Side-chain edits in a minibinder against a RelE/ParE family toxin

The site on this Bacillota toxin, a RelE/ParE family member from a type II toxin-antitoxin system, mixes nonpolar surface with charged and amide side chains. A binder has to cover the nonpolar parts while leaving the polar groups either a partner or access to water.

Target sequence: MLFVIEYYTENGICPVFDFIKDQSPKEQAKILREIDLLEEFGLSLGLPHIKKIQGYEDLWELRIKHSSNNFRIFYFCYTGGRFVLLHGIRKTTGKTPSKDLKIADKRRIKYLERSD

Starting binder, 66 residues: SEGEKQARLNELQTIINPLRIFEAQIKASIAETPPGSQDDKDLRAALGRVEAHIQKNLEGQRRVRQ

Predicted starting complex, target first:
């Protein structure tokens, strides 16, 4: 099955690309490489690369490590093998802040409302 | 329809614009990196990925215009 990566956009803004743009070039390279792997392997990429988020209907995280820095890109699985990238964070603690999960989930809901 | 085409073109441009910024940043880093080093190899691979993403989205725009 061919998978497709889509970047969530709203009002001419792409939050995930804006997030990636603010990182160093080596970090950008690593993040883009992990997105390419998600496109190639989909959910068979498995742990530790991806994790399903508990407590949300259909929310996933792509996990990226570079040196001592940790990144998360939240996404969901849309129809037709499409992964929609919603929100990115630089992780500084062990647990993902609930506000970031709520941002990602709100964007997922907005995406679904527009795609009906 | 004309409105739907313009909306798709704008969406693809929203993706292309930050990729061009990434491209420039990576090229600048390569220029400051010893040739043949591991950093050089990693940055050049990243540049290739960014350029491929740009071309994919530019091709998307060309298809919409047809």
């Amino acid at each position: 099955m061919l998978f497709v990566i889509e970047y969530y956009t709203e009002n001419g803004i792409c939050p995930v690309f804006d997030f990636i743009k603010d990182q160093s070039p080596k970090e950008q390279a690593k993040i883009l490489r992990e997105i390419d792997l998600l496109e190639e392997f989909g959910l068979s990429l498995g742990l530790p690369h991806i994790k399903k988020i508990q407590g949300y209907e259909d929310l996933w995280e792509l996990r990226i490590k570079h040196s001592s820095n940790n990144f998360r890109i939240f996404y969901f699985c849309y129809t037709g093998g499409r992964f929609v990238l919603l929100h990115g964070i630089r992780k500084t603690t062990g647990k993902t802040p609930s506000k970031d999960l709520k941002i990602a989930d709100k964007r997922r809901i907005k995406y679904l409302e527009r795609s009906d | 329809s004309e409105g739907e085409k313009q909306a798709r073109l704008n969406e693809l441009q929203t993706i292309i614009n930050p990729l061009r910024i990434f491209e420039a940043q990576i090229k600048a880093s390569i220029a400051e990196t010893p040739p043949g080093s591991q950093d050089d190899k990693d940055l050049r691979a990243a540049l290739g990925r960014v350029e491929a993403h740009i071309q994919k989205n530019l091709e998307g725009q060309r298809r919409v215009r047809q």

The binder meets the target with two helices. Helix 1 runs past target Phe17, Lys21 and Gln28, while helix 2 faces target Lys26, Ala29 and Asp36. All structures and effects on binding are a prediction model's estimates, presumably sensible but not measured. Each round makes one edit to the parent sequence, the best design up to that point, and is compared with it.

Round 1. H53K, in helix 2, is predicted to strengthen binding greatly. The histidine's hydrogen bond to target Asp36 becomes a salt bridge, and binder Thr14 and Ile15 gain contacts with target Thr9 and Cys14, respectively. The charge may help, but exchanging a rigid ring for a flexible, largely aliphatic chain may also let the binder seat better. This variant becomes the parent sequence.

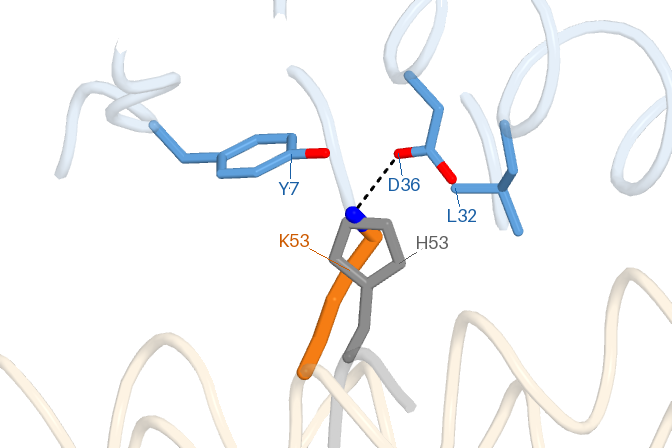
H53K with target Tyr7, Leu32 and Asp36, showing the old side chain in gray, the new one in orange and the target's residues in blue. The close-ups each come from a single predicted structure, whose polar contacts are dashed; the text counts only contacts that most of the models share.

Round 2. S29M, in helix 1, is predicted to weaken binding severely and is dropped. The small serine rests against target Pro25, whereas the methionine variant cannot be placed reliably on the target. There may be too little room beside the proline for a long side chain.

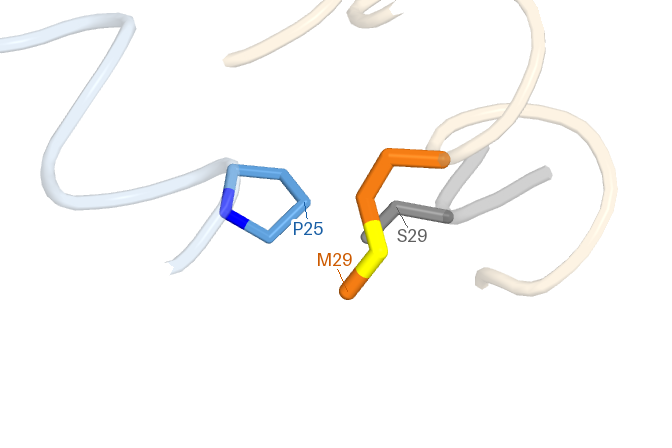
S29M beside target Pro25.

Round 3. A46I, in helix 2, is predicted to weaken binding by a wide margin, so alanine stays. Its methyl group meets that of target Ala29, and with isoleucine the binding arrangement becomes uncertain. Facing alanines imply closely spaced helices, which a branched side chain would probably force apart.

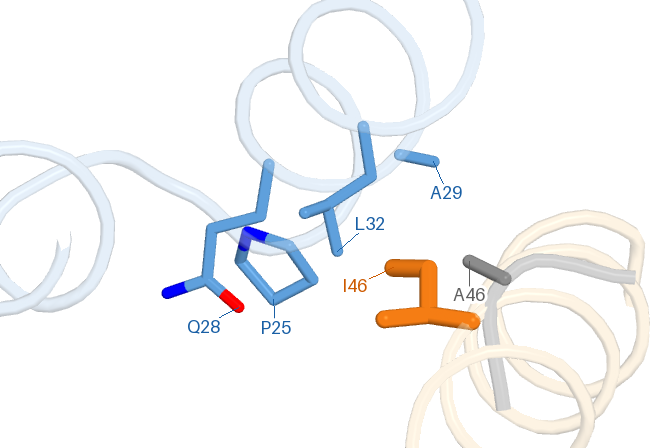
A46I with target Pro25, Gln28, Ala29 and Leu32.

Round 4. The helix 2 edit R49Q is predicted to weaken binding and is not kept. Arginine lies along target Arg33 and forms a salt bridge with target Asp36. Glutamine still touches Asp36 but has no charge to pair with it. Binder Lys53 gains a salt bridge to target Glu39, which apparently does not offset this loss and the reduced contact of binder Thr14 and Ile15 with the target's loop.

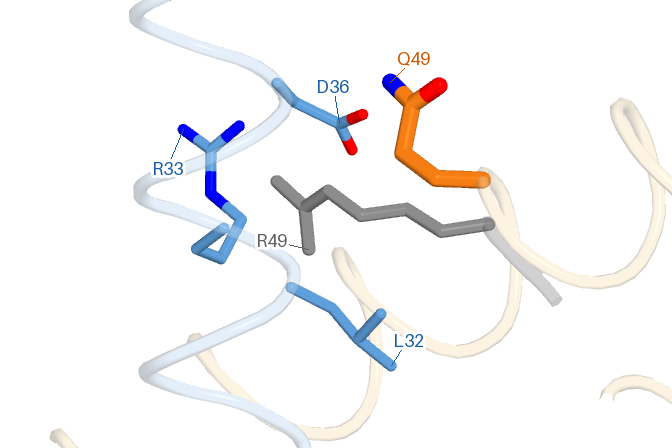
R49Q with target Leu32, Arg33 and Asp36.

Round 5. D39E lengthens a helix 2 side chain and is predicted to weaken binding sharply. The parent's aspartate lies against target Lys26 in a salt bridge, while the glutamate variant yields no dependable complex. Since the charge is unchanged, reach or geometry is the likely cause. Aspartate is retained.

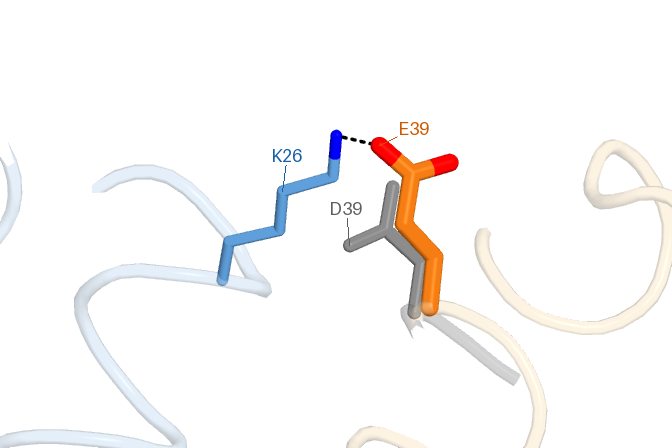
D39E beside target Lys26.

Round 6. Shortening a helix 1 side chain with Q25S is predicted to weaken binding, and the parent sequence stands. Glutamine hydrogen-bonds to target Gln28, which serine scarcely reaches. Binder Thr14 also loses contact with target Thr9, Gly12 and Ile13, suggesting that the hydrogen bond helps position the whole helix.

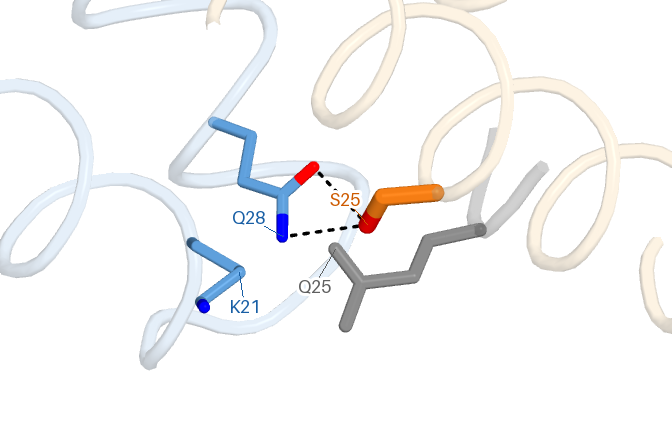
Q25S with target Lys21 and Gln28.

Round 7. I15M, in helix 1, is predicted to weaken binding greatly and is set aside. Isoleucine sits against target Cys14 and Phe17, but the methionine variant's placement is too uncertain for its contacts to be read. Both residues are nonpolar, so the compact, branched shape of isoleucine may be what matters.

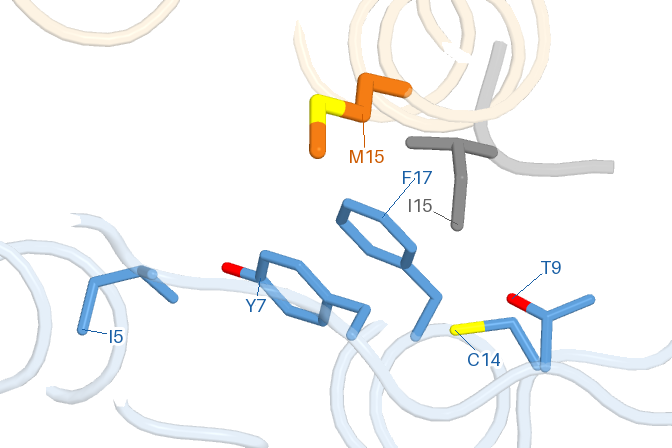
I15M with target Ile5, Tyr7, Thr9, Cys14 and Phe17.

Round 8. I15Y puts an aromatic ring at the same position and is predicted to weaken binding severely. The variant finds no reliable seat on the target. A large ring with a polar tip plausibly fits poorly where isoleucine meets target Cys14 and Phe17. The edit is not carried forward.

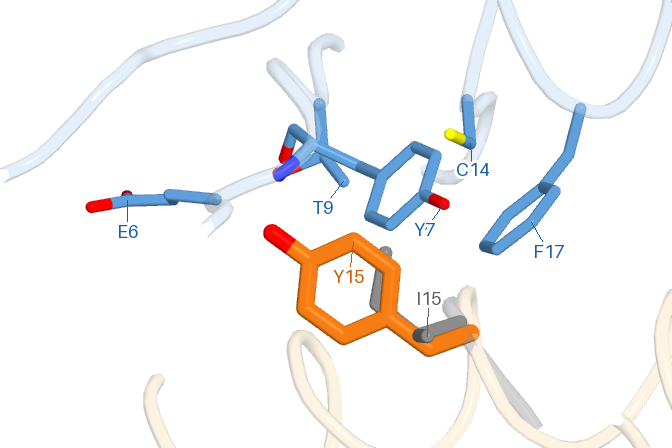
I15Y, with the variant laid onto the earlier design's pose, near target Glu6, Tyr7, Thr9, Cys14 and Phe17.

Round 9. K53L removes a charge from helix 2 and is predicted to strengthen binding. The salt bridge to target Asp36 disappears and leucine only grazes target Tyr7, so the contacts do not explain the gain. The surroundings may favor aliphatic carbon over polar groups, which would fit leucine ranking above lysine and lysine above histidine. Leu53 enters the parent sequence.

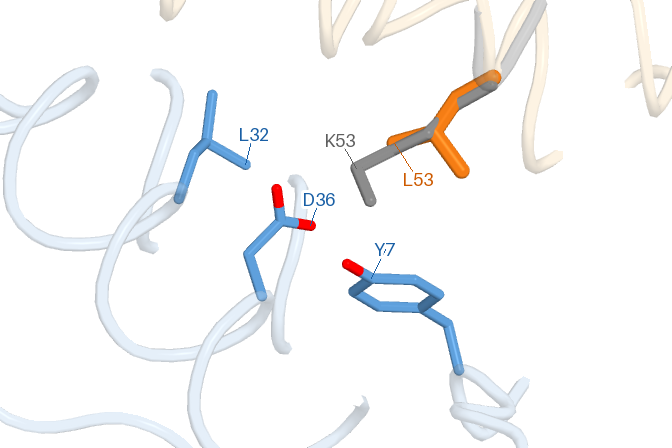
K53L with target Tyr7, Leu32 and Asp36.

Round 10. S29Y, in helix 1, is predicted to weaken binding sharply and is discarded. Tyrosine keeps the serine's contact with target Pro25 and extends to target Lys26. Although it touches more of the target, its bulk probably hinders a close approach, as methionine's may have.

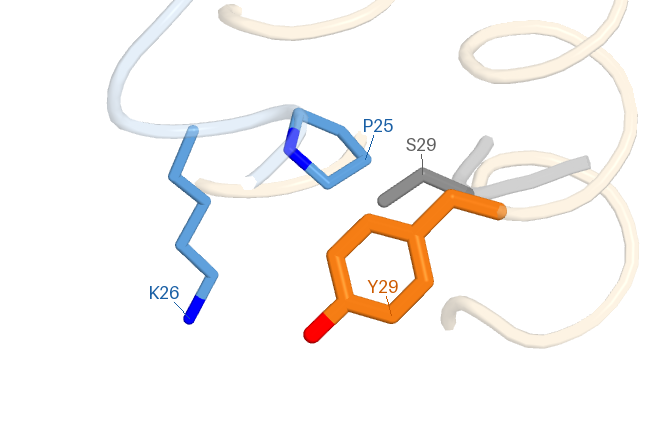
S29Y with target Pro25 and Lys26.

Round 11. L43I, a swap of isomers in helix 2, is predicted to weaken binding. Leucine rests against target Pro25 and Lys26, while isoleucine keeps no consistent hold on the target. Branching nearer the backbone seems to leave this surface uncovered, and a new contact between binder Leu53 and target Phe17 does not compensate. Binder Leu43 stays.

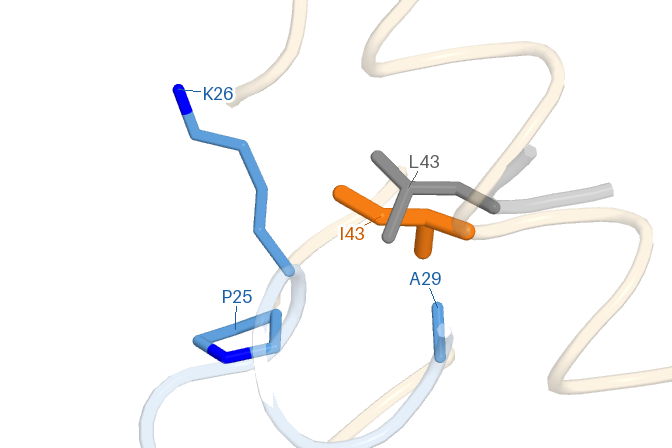
L43I with target Pro25, Lys26 and Ala29.

Round 12. S29F is predicted to weaken binding, though less than S29Y, and serine remains. Like tyrosine, phenylalanine reaches past target Pro25 to target Lys26. Lacking the hydroxyl may ease the fit, but every larger residue tried at this helix 1 position fares worse than serine, which suggests limited space.

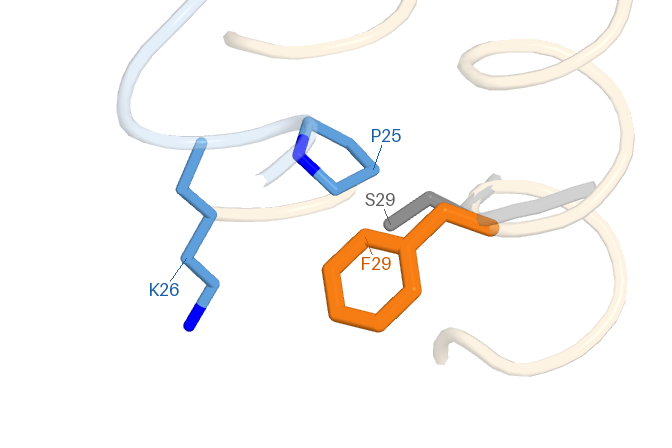
S29F with target Pro25 and Lys26.

Round 13. Reversing a helix 2 charge with R49E is predicted to weaken binding greatly. Glutamate could in principle pair with target Arg33, but it only brushes that residue, and the salt bridge to target Asp36 is gone. Binder Phe22 gains contact with target Gln28, while binder Thr14 loses target Thr9, Ile13 and Cys14. Together with R49Q, this suggests that pairing with Asp36 outweighs any repulsion from Arg33. Arginine is kept.

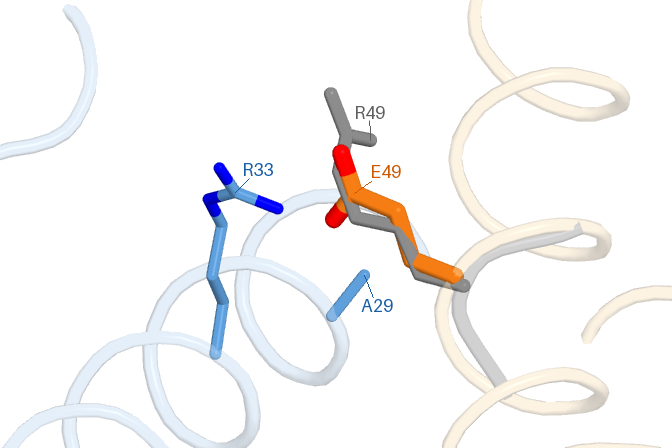
R49E, with the old binder laid onto the new pose, near target Ala29 and Arg33.

Round 14. I21F, in helix 1, is predicted to leave binding about unchanged and is not adopted. Either side chain lies against target Lys21. Binder Phe22 gains target Gln28, while binder Thr14, Leu43 and Arg49 lose target Cys14, Pro25 and Arg33, respectively. The lysine's flexible carbon chain seems to accept either nonpolar shape.

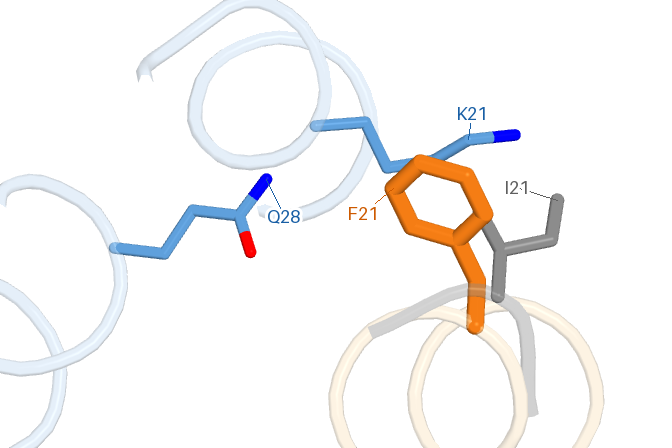
I21F with target Lys21 and Gln28.

Round 15. I15M, now made in a parent sequence carrying Leu53, is predicted to weaken binding severely and is again dropped. Here isoleucine contacts target Tyr7, Thr9, Cys14 and Phe17. Methionine keeps the aromatic partners but loses the loop residues Thr9 and Cys14, supporting the idea that a branched chain fills this space better.

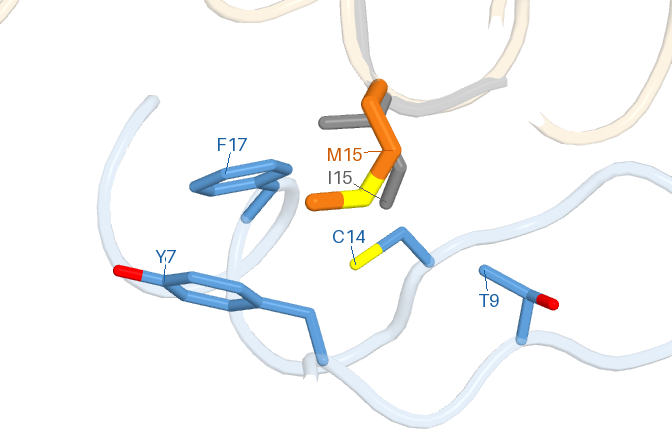
I15M with target Tyr7, Thr9, Cys14 and Phe17.

Round 16. F22I, in helix 1, is predicted to strengthen binding greatly. Isoleucine keeps the ring's contacts with target Ile20 and Lys21 but gives up target Phe17, and binder Gln25 gains a hydrogen bond to the backbone of target Lys21. The smaller side chain may let the helix settle close enough for that bond to form. Ile22 joins the parent sequence.

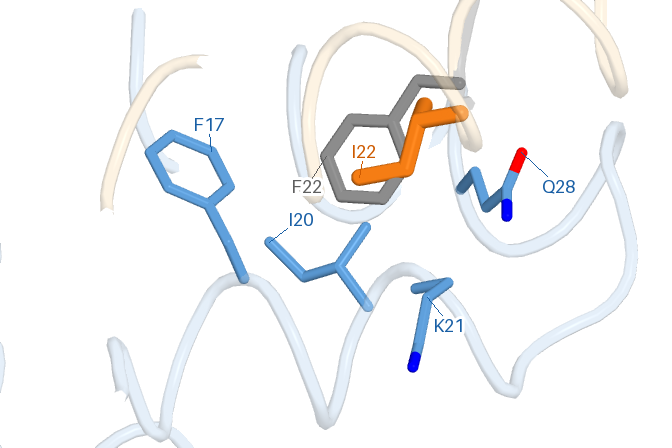
F22I with target Phe17, Ile20, Lys21 and Gln28.

Round 17. P18L, in helix 1, is predicted to make little difference to binding, so proline stays. Proline touches target Phe17, and leucine additionally reaches target Cys14, Asp18 and Lys21. Binder Thr14, however, loses target Thr9 and Cys14, and the gains and losses may cancel.

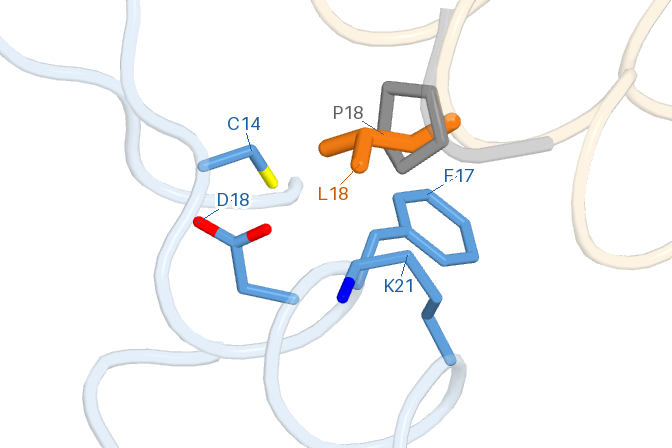
P18L with target Cys14, Phe17, Asp18 and Lys21.

The best design is that of round 16, which differs from the start by F22I and H53L. It is predicted to bind far more strongly than the start, and its interface is modelled with confidence.

Final sequence: SEGEKQARLNELQTIINPLRIIEAQIKASIAETPPGSQDDKDLRAALGRVEALIQKNLEGQRRVRQ

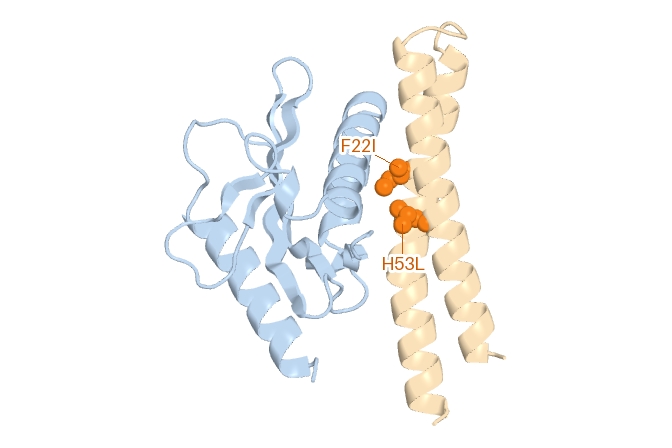
The whole final complex, with the target in pale blue, the binder in pale orange and the side chains that differ from the start as orange spheres.

On binder helix 1, the predictions favor compact nonpolar side chains: Ile15 against target Thr9 and Phe17, and Ile22 against target Ile20 and Lys21. Binder Gln25 supplies the reach to hydrogen-bond with target Gln28 and the Lys21 backbone. Binder Thr14 and Leu19 cover the target's loop and Phe17, respectively, although neither is varied. Binder positions 18 and 21 tolerate the larger nonpolar residues tried, without benefit.

On binder helix 2, the predictions favor Asp39 paired with target Lys26 and Arg49 paired with target Asp36. Leucine is preferred at binder position 43, beside target Pro25, and at position 53, where it meets target Phe17 in the final complex. The binder positions facing target Pro25 and Ala29 most closely appear to need small residues, Ser29 and Ala46.

The predictions argue against bulk at binder positions 29 and 46, methionine or tyrosine at 15, phenylalanine at 22, a short side chain at 25, and loss of the positive charge at 49. Even glutamate at 39 and isoleucine at 43 are disfavored, so side-chain length and shape appear to matter here as much as chemical class.